Biochemist: The target is a phosphoesterase from Bacillota: MKTMIIFSDTHGHREGIERLMPLFSENDYVIHLGDGAGDMREVVNAFPEKVFVCQGNCDFVPALSEGELEVEGVKIFFCHGHRYRVKSELSSLAEEARRRGCRVALYGHTHRADISEEGGVLLVNPGSLRRPAGEGGGYCYLTVEGEKVYPVLVGESVY

The starting minibinder is: RRYPAIRIDRKGGQSMAALIENLIEEFGFTREEAEEFLRLFRAGDDVAAFRIARRALRRLLRRQR

All structures and binding effects discussed here are computed predictions, not measurements.

If the binder carried arginine 2 to leucine and lysine 11 to serine in its loops, plus glutamate 26 to aspartate in helix 1, would predicted binding strengthen? Arg2 has no steady partner, while Lys11 and Glu26 graze target Tyr159 and Tyr150, respectively.

Structural biologist: No, it is expected to stay about the same, so the starting design stands. Leu2 meets target Glu117, but the other two positions remain marginal, which may explain the indifference.

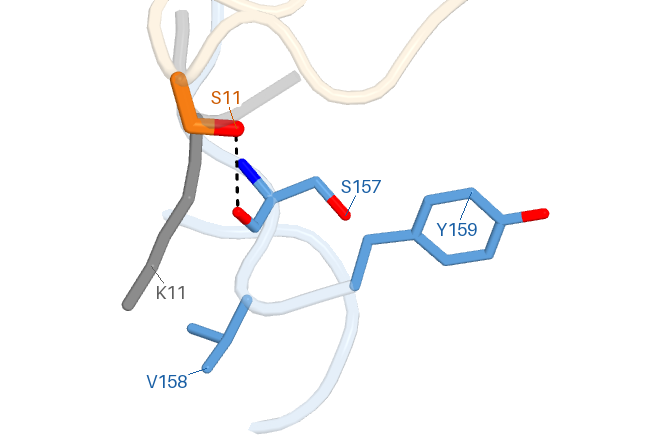
Lysine 11 to serine near target Ser157 and Tyr159, with the old side chain gray, the new one orange and target residues blue. Each close-up shows one of several predicted models, with close polar atoms joined by dashes; the description keeps to bonds found in a majority of the models.

Biochemist: Is binding predicted to improve with isoleucine 6 to methionine and phenylalanine 27 to tyrosine? Ile6, in the binder's strand, makes backbone hydrogen bonds with target Pro151 and Leu153. Phe27, in helix 1, rests against target Tyr150 and Val152.

Structural biologist: No, it worsens. Met6 reaches target Val152 and Tyr27 bonds to the backbone of target Pro151, but the strand loses its own bond there. The new hydroxyl may compete with strand pairing.

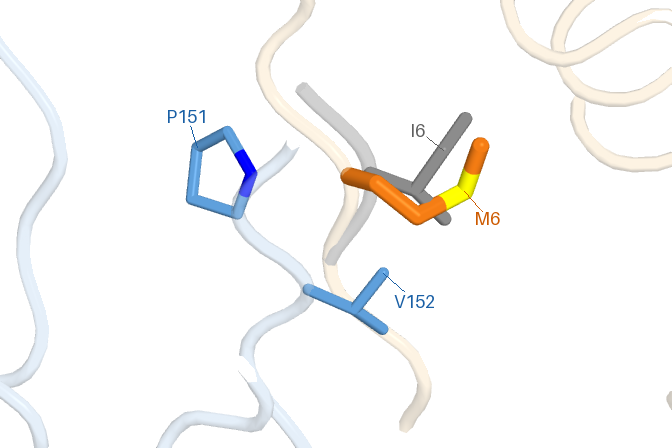
Isoleucine 6 to methionine, with target Pro151 and Val152.

Biochemist: Were the binder to carry arginine 10 to proline and aspartate 46 to tyrosine, how would it fare? Loop residue Arg10 skims target Tyr139, Val154 and Gly155. Asp46, in helix 3, touches target Leu23 and hydrogen-bonds to Tyr139.

Structural biologist: Likely far worse. Pro10 finds target Val158, but the Tyr139 bond disappears, and binder Phe50 leaves target Tyr139 and Val154. The bulky tyrosine may unseat helix 3.

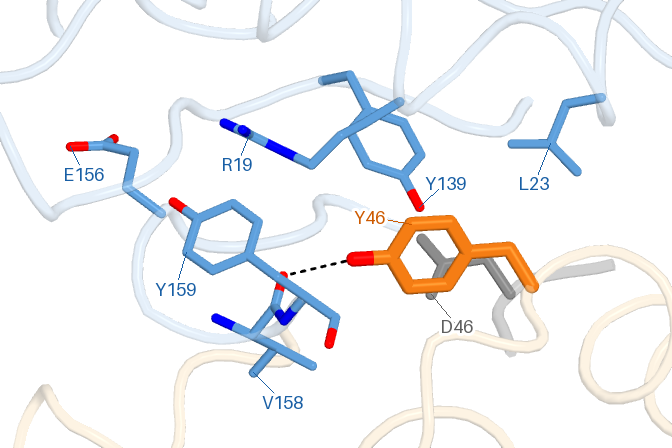
Aspartate 46 to tyrosine, with target Leu23 and Tyr139.

Biochemist: After arginine 2 to lysine, aspartate 9 to threonine in the strand, and arginine 10 to methionine, is modelled binding more or less avid? None of the old residues holds the target firmly.

Structural biologist: Less avid, the predictions suggest. Lys2 and Thr9 only brush target Glu117 and Gly155, and Met10 has no stable partner. The contacts don't explain the decline.

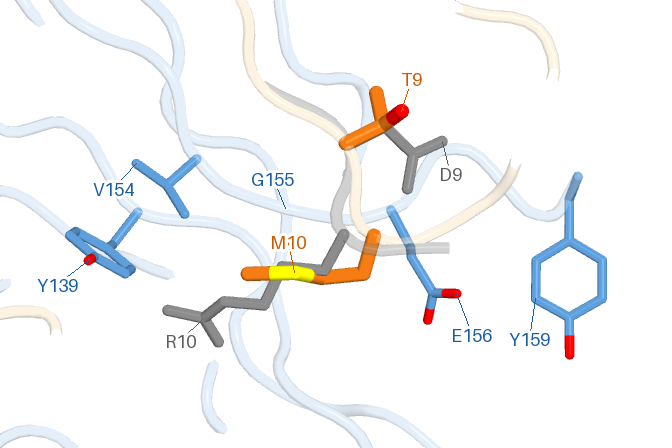
Arginine 10 to methionine and aspartate 9 to threonine, with target Val154 and Gly155.

Biochemist: Would a variant with aspartate 46 to valine and arginine 54 to leucine be predicted to bind better or worse? Asp46 bonds to target Tyr139. Arg54, also in helix 3, touches target Met1 and hydrogen-bonds to Tyr141 and the Glu26 backbone.

Structural biologist: Far worse, by prediction. The new residues still touch target Leu23 and Met1, but hydrocarbon side chains cannot supply those hydrogen bonds, which probably help position the helix. Strand pairing with target Pro151 also goes.

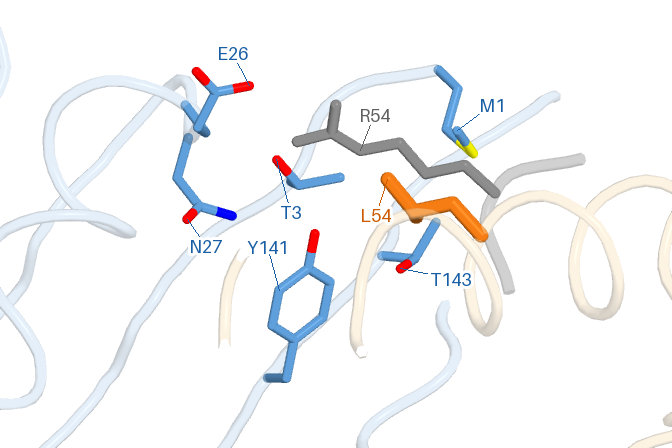
Arginine 54 to leucine, with target Met1, Glu26 and Tyr141.

Biochemist: If the binder carried isoleucine 6 to phenylalanine and phenylalanine 41 to methionine, would computed binding strengthen? Ile6 pairs with the target's strand, and Phe41, in helix 2, contacts target Val154.

Structural biologist: Yes, it is predicted to strengthen, and both replacements carry forward. Phe6 keeps the pairing and leans on target Val152, while Met41 retains Val154. Binder Ile8 shifts from target Val152 to Val154, and binder Leu60 meets target Tyr150. Fuller hydrophobic coverage of that strand is a plausible reason.

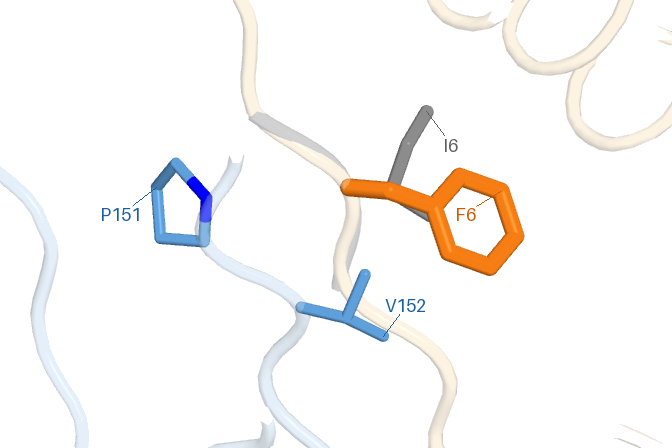
Isoleucine 6 to phenylalanine, with target Pro151 and Val152.

Biochemist: Is it expected to bind better with lysine 11 to serine and leucine 61 to isoleucine? Lys11 now touches target Ser157, and Leu61, late in helix 3, touches target Glu145, Lys148 and Tyr150.

Structural biologist: No, predicted binding is about the same, so neither is kept. Ser11 just grazes target Ser157, and Ile61 loses only Lys148, suggesting that a similar hydrophobic side chain suffices there.

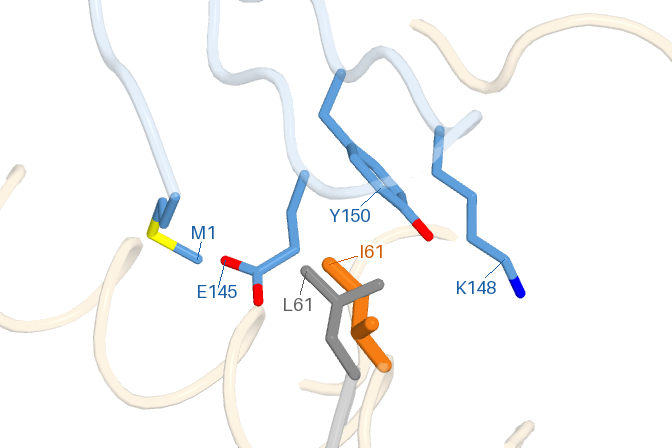
Leucine 61 to isoleucine, with target Glu145, Lys148 and Tyr150.

Biochemist: How would it fare with lysine 11 to arginine and phenylalanine 50 to tryptophan? Lys11 lies against target Ser157, and Phe50, in helix 3, sits among target Tyr139, Tyr141, Val152 and Val154.

Structural biologist: Likely worse than the best design so far. Trp50 hydrogen-bonds to target Tyr139 but loses Val154, and Arg11 approaches target Arg131. Crowding or charge repulsion could be responsible.

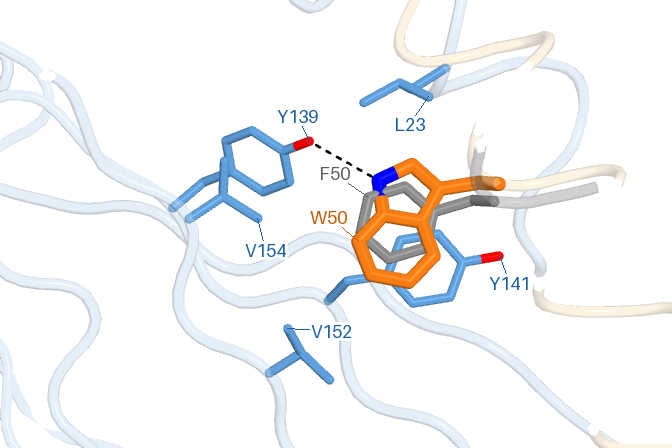
Phenylalanine 50 to tryptophan, with target Tyr139, Tyr141, Val152 and Val154.

Biochemist: After tyrosine 3 to phenylalanine, methionine 41 to isoleucine and phenylalanine 50 to asparagine, is modelled binding more or less avid? Loop residue Tyr3 touches target Glu117 and Leu122 and bonds to the Gly120 backbone. Met41 touches target Val154, and Phe50 occupies that tyrosine and valine patch.

Structural biologist: More avid in the predictions, so all three carry forward. Phe3 nestles among target Arg103, Glu117, Gly120 and Leu122, with a backbone hydrogen bond to Glu117. Ile41 keeps target Val154, and Asn50 meets target Leu23 and Tyr141. The loop may seat better, though no replacement can be credited alone.

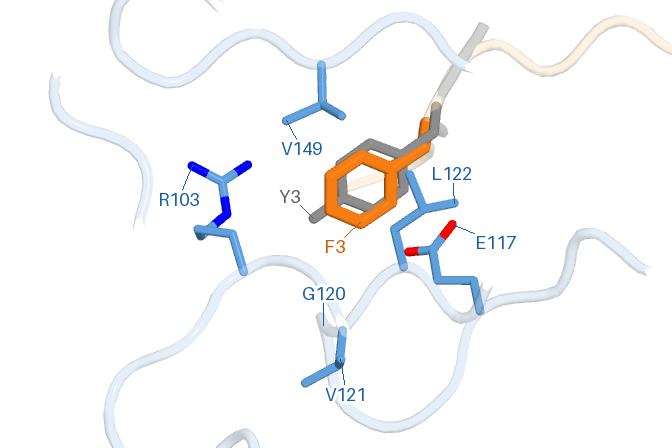
Tyrosine 3 to phenylalanine, with target Arg103, Glu117, Gly120 and Leu122.

Biochemist: Would a variant with phenylalanine 3 to alanine and phenylalanine 27 to tryptophan be expected to bind better or worse? Phe3 fills that site by target Leu122, and Phe27 covers target Tyr150, Pro151 and Val152.

Structural biologist: Far worse, as computed. Trp27 keeps the same partners, whereas Ala3 merely brushes target Val149. Emptying the ring's site seems the likelier cause.

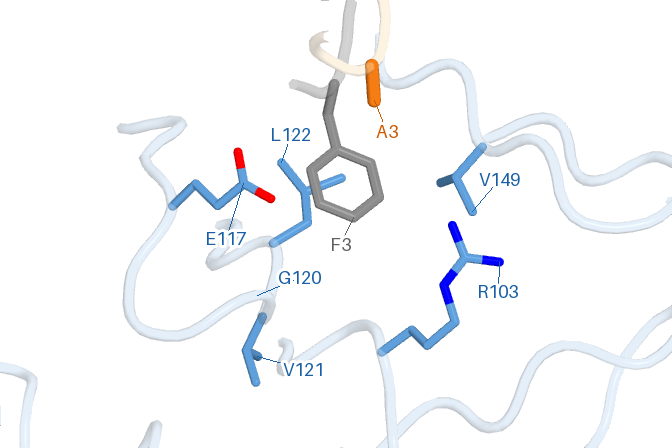
Phenylalanine 3 to alanine, with target Glu117, Leu122 and Val149.

Biochemist: If it carried proline 4 to glutamate and leucine 61 to glutamine, would predicted binding strengthen? Loop residue Pro4 rests on target Tyr150, and Leu61 now touches target Met1, Glu145 and Lys148.

Structural biologist: No, it is expected to weaken greatly. Glu4 finds no steady partner, Gln61 keeps only target Glu145, and binder Phe6 loses its bond to target Pro151. Nonpolar contacts at these edges may steady the strand.

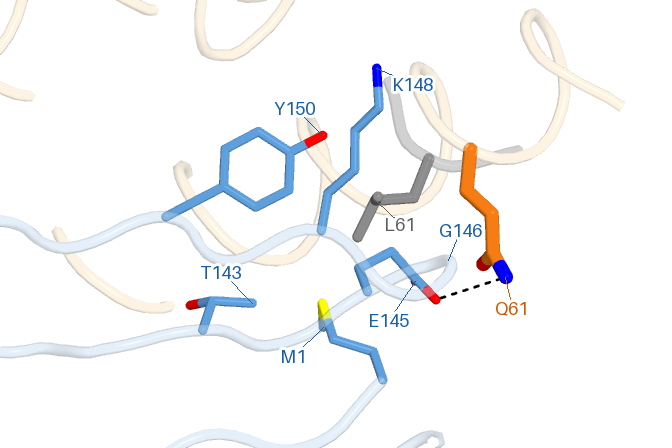
Leucine 61 to glutamine, with target Met1, Glu145 and Lys148.

Biochemist: Is it expected to bind better with alanine 5 to tryptophan, glutamate 26 to valine and arginine 58 to histidine? Ala5, just before the strand, touches target Ile115, binder Glu26 grazes target Tyr150, and Arg58, in helix 3, meets target Met1.

Structural biologist: No, the prediction is worse. Those contacts persist and Trp5 adds target Pro151, but binder Phe27 loses it. The large ring may displace its neighbors.

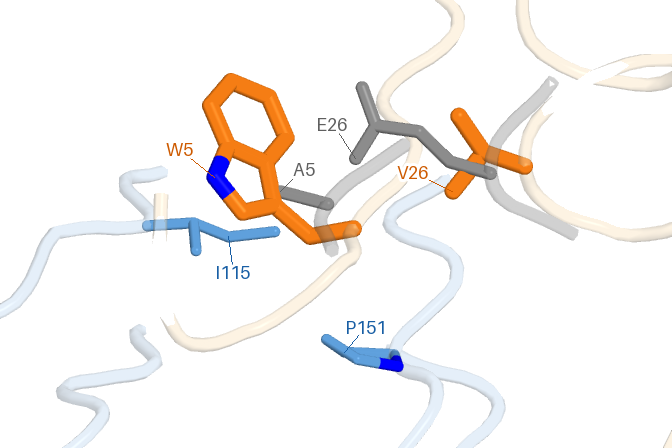
Alanine 5 to tryptophan and glutamate 26 to valine, with target Ile115 and Pro151.

Biochemist: Were it to carry arginine 1 to leucine, arginine 54 to threonine and leucine 57 to arginine, how would it fare? Terminal Arg1 sits near target Arg103. Arg54 touches target Met1 and holds target Glu26 by a salt bridge and hydrogen bond. Leu57, a helical turn along, touches target Thr143 and Tyr150.

Structural biologist: Likely far worse. Leu1 meets target Glu117, Thr54 bonds to target Tyr141, and Arg57 adds target Met1. Losing the hold on target Glu26 probably outweighs these gains and the relief of like charges.

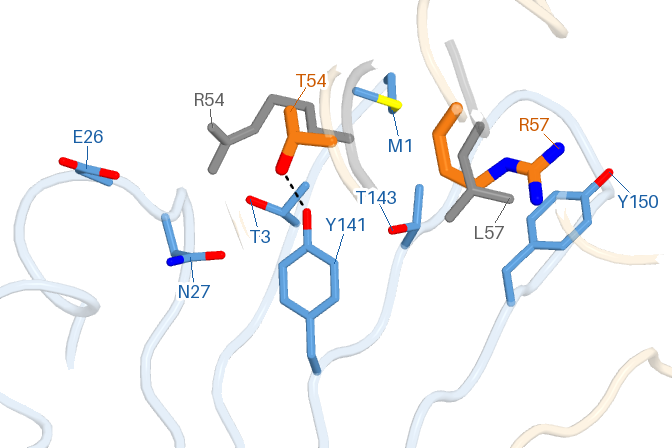
Arginine 54 to threonine and leucine 57 to arginine, with target Glu26, Tyr141 and Tyr150.

Biochemist: After aspartate 46 to lysine, arginine 51 to glycine and arginine 54 to histidine, all in helix 3, is computed binding more or less avid? Asp46 bonds to target Tyr139, and both arginines form salt bridges with target Glu26.

Structural biologist: Far less avid, by prediction. No reliable bound arrangement emerges, so I can only infer that removing these polar anchors together is costly.

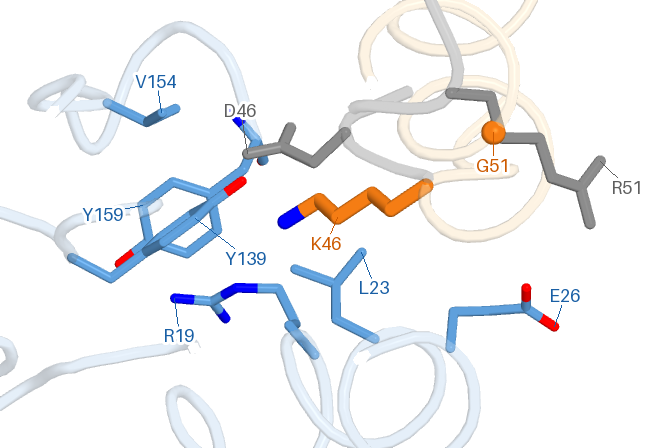
Aspartate 46 to lysine and arginine 51 to glycine, with target Glu26 and Tyr139.

Biochemist: Would a variant with isoleucine 8 to glutamate and phenylalanine 27 to tyrosine be predicted to bind better or worse? Strand residue Ile8 pairs with target Leu153 and Gly155 and touches Val154. Phe27 covers target Tyr150 through Val152.

Structural biologist: Far worse is the expectation. The binder cannot be placed with confidence, so new contacts are unknown. Burying a charge beside a valine would plausibly be unfavorable.

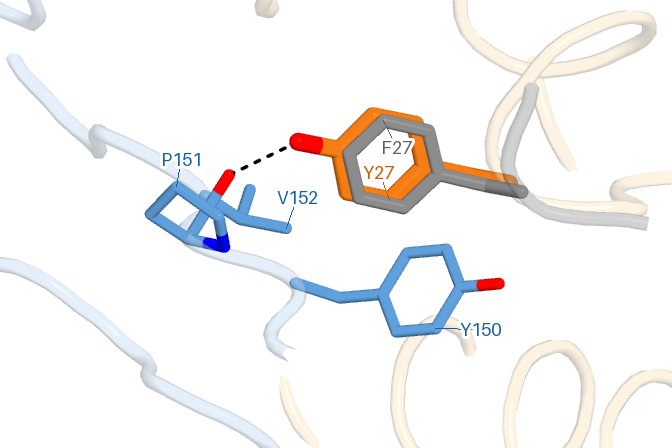
Phenylalanine 27 to tyrosine, with target Tyr150, Pro151 and Val152.

Biochemist: If it carried aspartate 9 to leucine and arginine 54 to isoleucine, would modelled binding strengthen? Asp9 now hydrogen-bonds to target Ser157, and Arg54 holds target Glu26.

Structural biologist: No, it is predicted to weaken instead. Leu9 only skims the target's loop, and Ile54 rests on target Tyr141. New links, including a salt bridge from binder Arg10 to target Glu156, apparently don't repay the lost polar bonds.

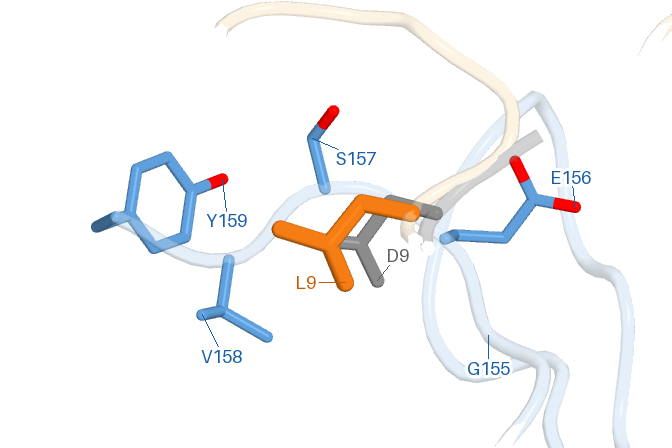
Aspartate 9 to leucine, with target Gly155, Glu156 and Ser157.

Biochemist: Is it expected to bind better with phenylalanine 27 to tyrosine and asparagine 50 to tryptophan? Phe27 lies over target Tyr150 through Val152, and Asn50 against target Leu23 and Tyr141.

Structural biologist: No, it is predicted to be far worse. Tyr27 bonds to the backbone of target Pro151 and Trp50 to target Tyr139, yet binder Phe3 loses target Arg103 and Gly120. The added bulk may shift the whole binder.

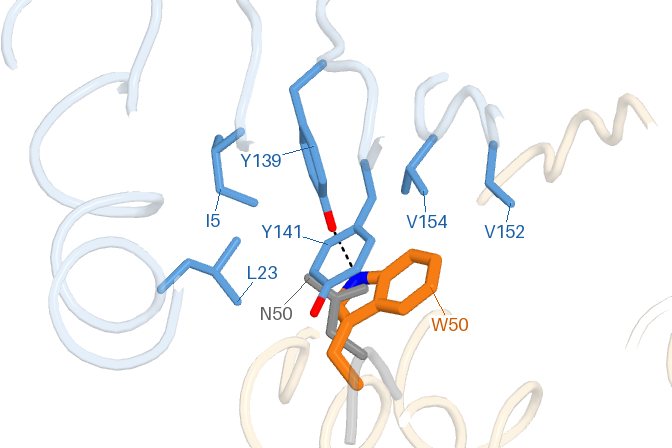
Asparagine 50 to tryptophan, with target Leu23, Tyr139 and Tyr141.

Biochemist: How would it fare with arginine 1 to glutamate, isoleucine 41 to tryptophan and arginine 51 to asparagine? Arg1 neighbors target Arg103, Ile41 touches target Val154, and Arg51 pairs with target Glu26.

Structural biologist: Likely far worse, with no trustworthy model of the complex. Crowding at position 41 and a missing salt bridge are both possible causes.

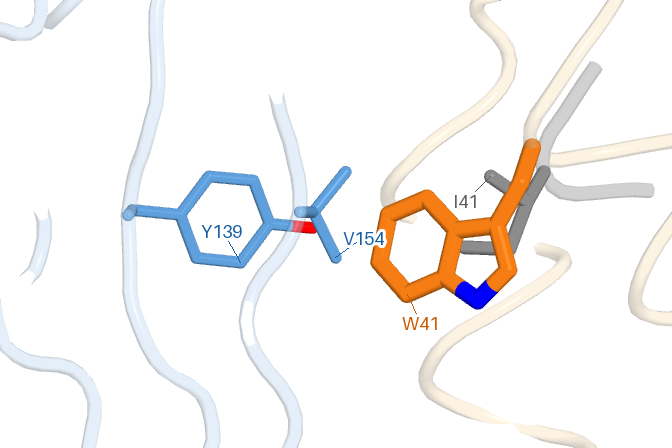
Isoleucine 41 to tryptophan, with target Tyr139 and Val154.

Biochemist: After phenylalanine 27 to methionine, aspartate 46 to leucine and arginine 51 to lysine, is predicted binding more or less avid? The old residues' target partners include Pro151, Tyr139 and Glu26, respectively.

Structural biologist: Far less avid, as modelled. Met27 loses target Pro151, Leu46 trades target Tyr139 for Tyr159, and Lys51 scarcely reaches target Glu26. Positive charge alone apparently doesn't secure that salt bridge.

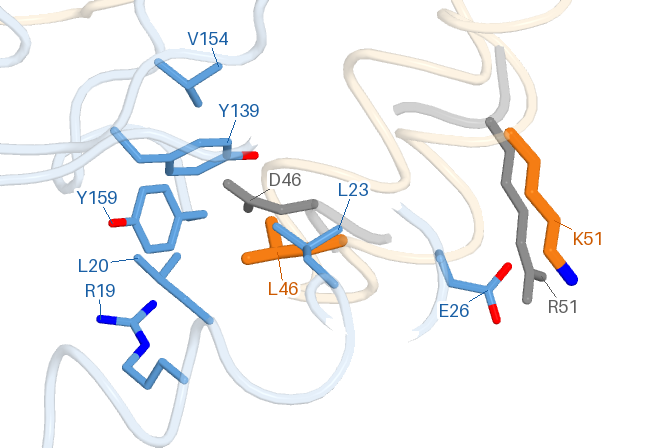
Aspartate 46 to leucine and arginine 51 to lysine, with target Glu26, Tyr139 and Tyr159.

Biochemist: Which design is best overall?

Structural biologist: The one carrying Phe3, Phe6, Ile41 and Asn50, predicted to bind far better than the start: RRFPAFRIDRKGGQSMAALIENLIEEFGFTREEAEEFLRLIRAGDDVAANRIARRALRRLLRRQR

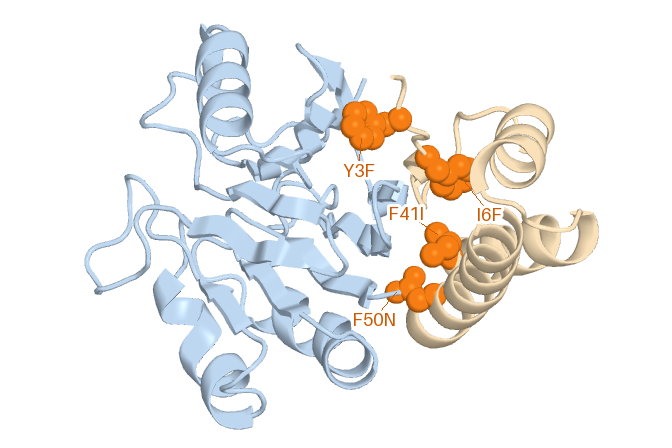
The final complex, with the target pale blue, the binder pale orange and side chains that differ from the start as orange spheres.

Biochemist: What does this target want from a binder?

Structural biologist: The predictions favor a strand whose positions 6 and 8 pair with the target backbone from Pro151 to Gly155, surrounded by nonpolar side chains. On the binder, that means phenylalanine at 3, 6 and 27, isoleucine at 8 and 41, proline at 4, and leucine-like residues at 57 and 61. They also favor polar anchors in helix 3: Asp46 for target Tyr139, and Arg51 and Arg54 for target Glu26. A modest asparagine suffices at 50.

They disfavor variants that remove those anchors, strip the ring from 3, or put glutamate at 4 or 8, tyrosine at 27, or tryptophan at 5, 27, 41 or 50. Since every variant combines replacements, each single-position preference remains an inference.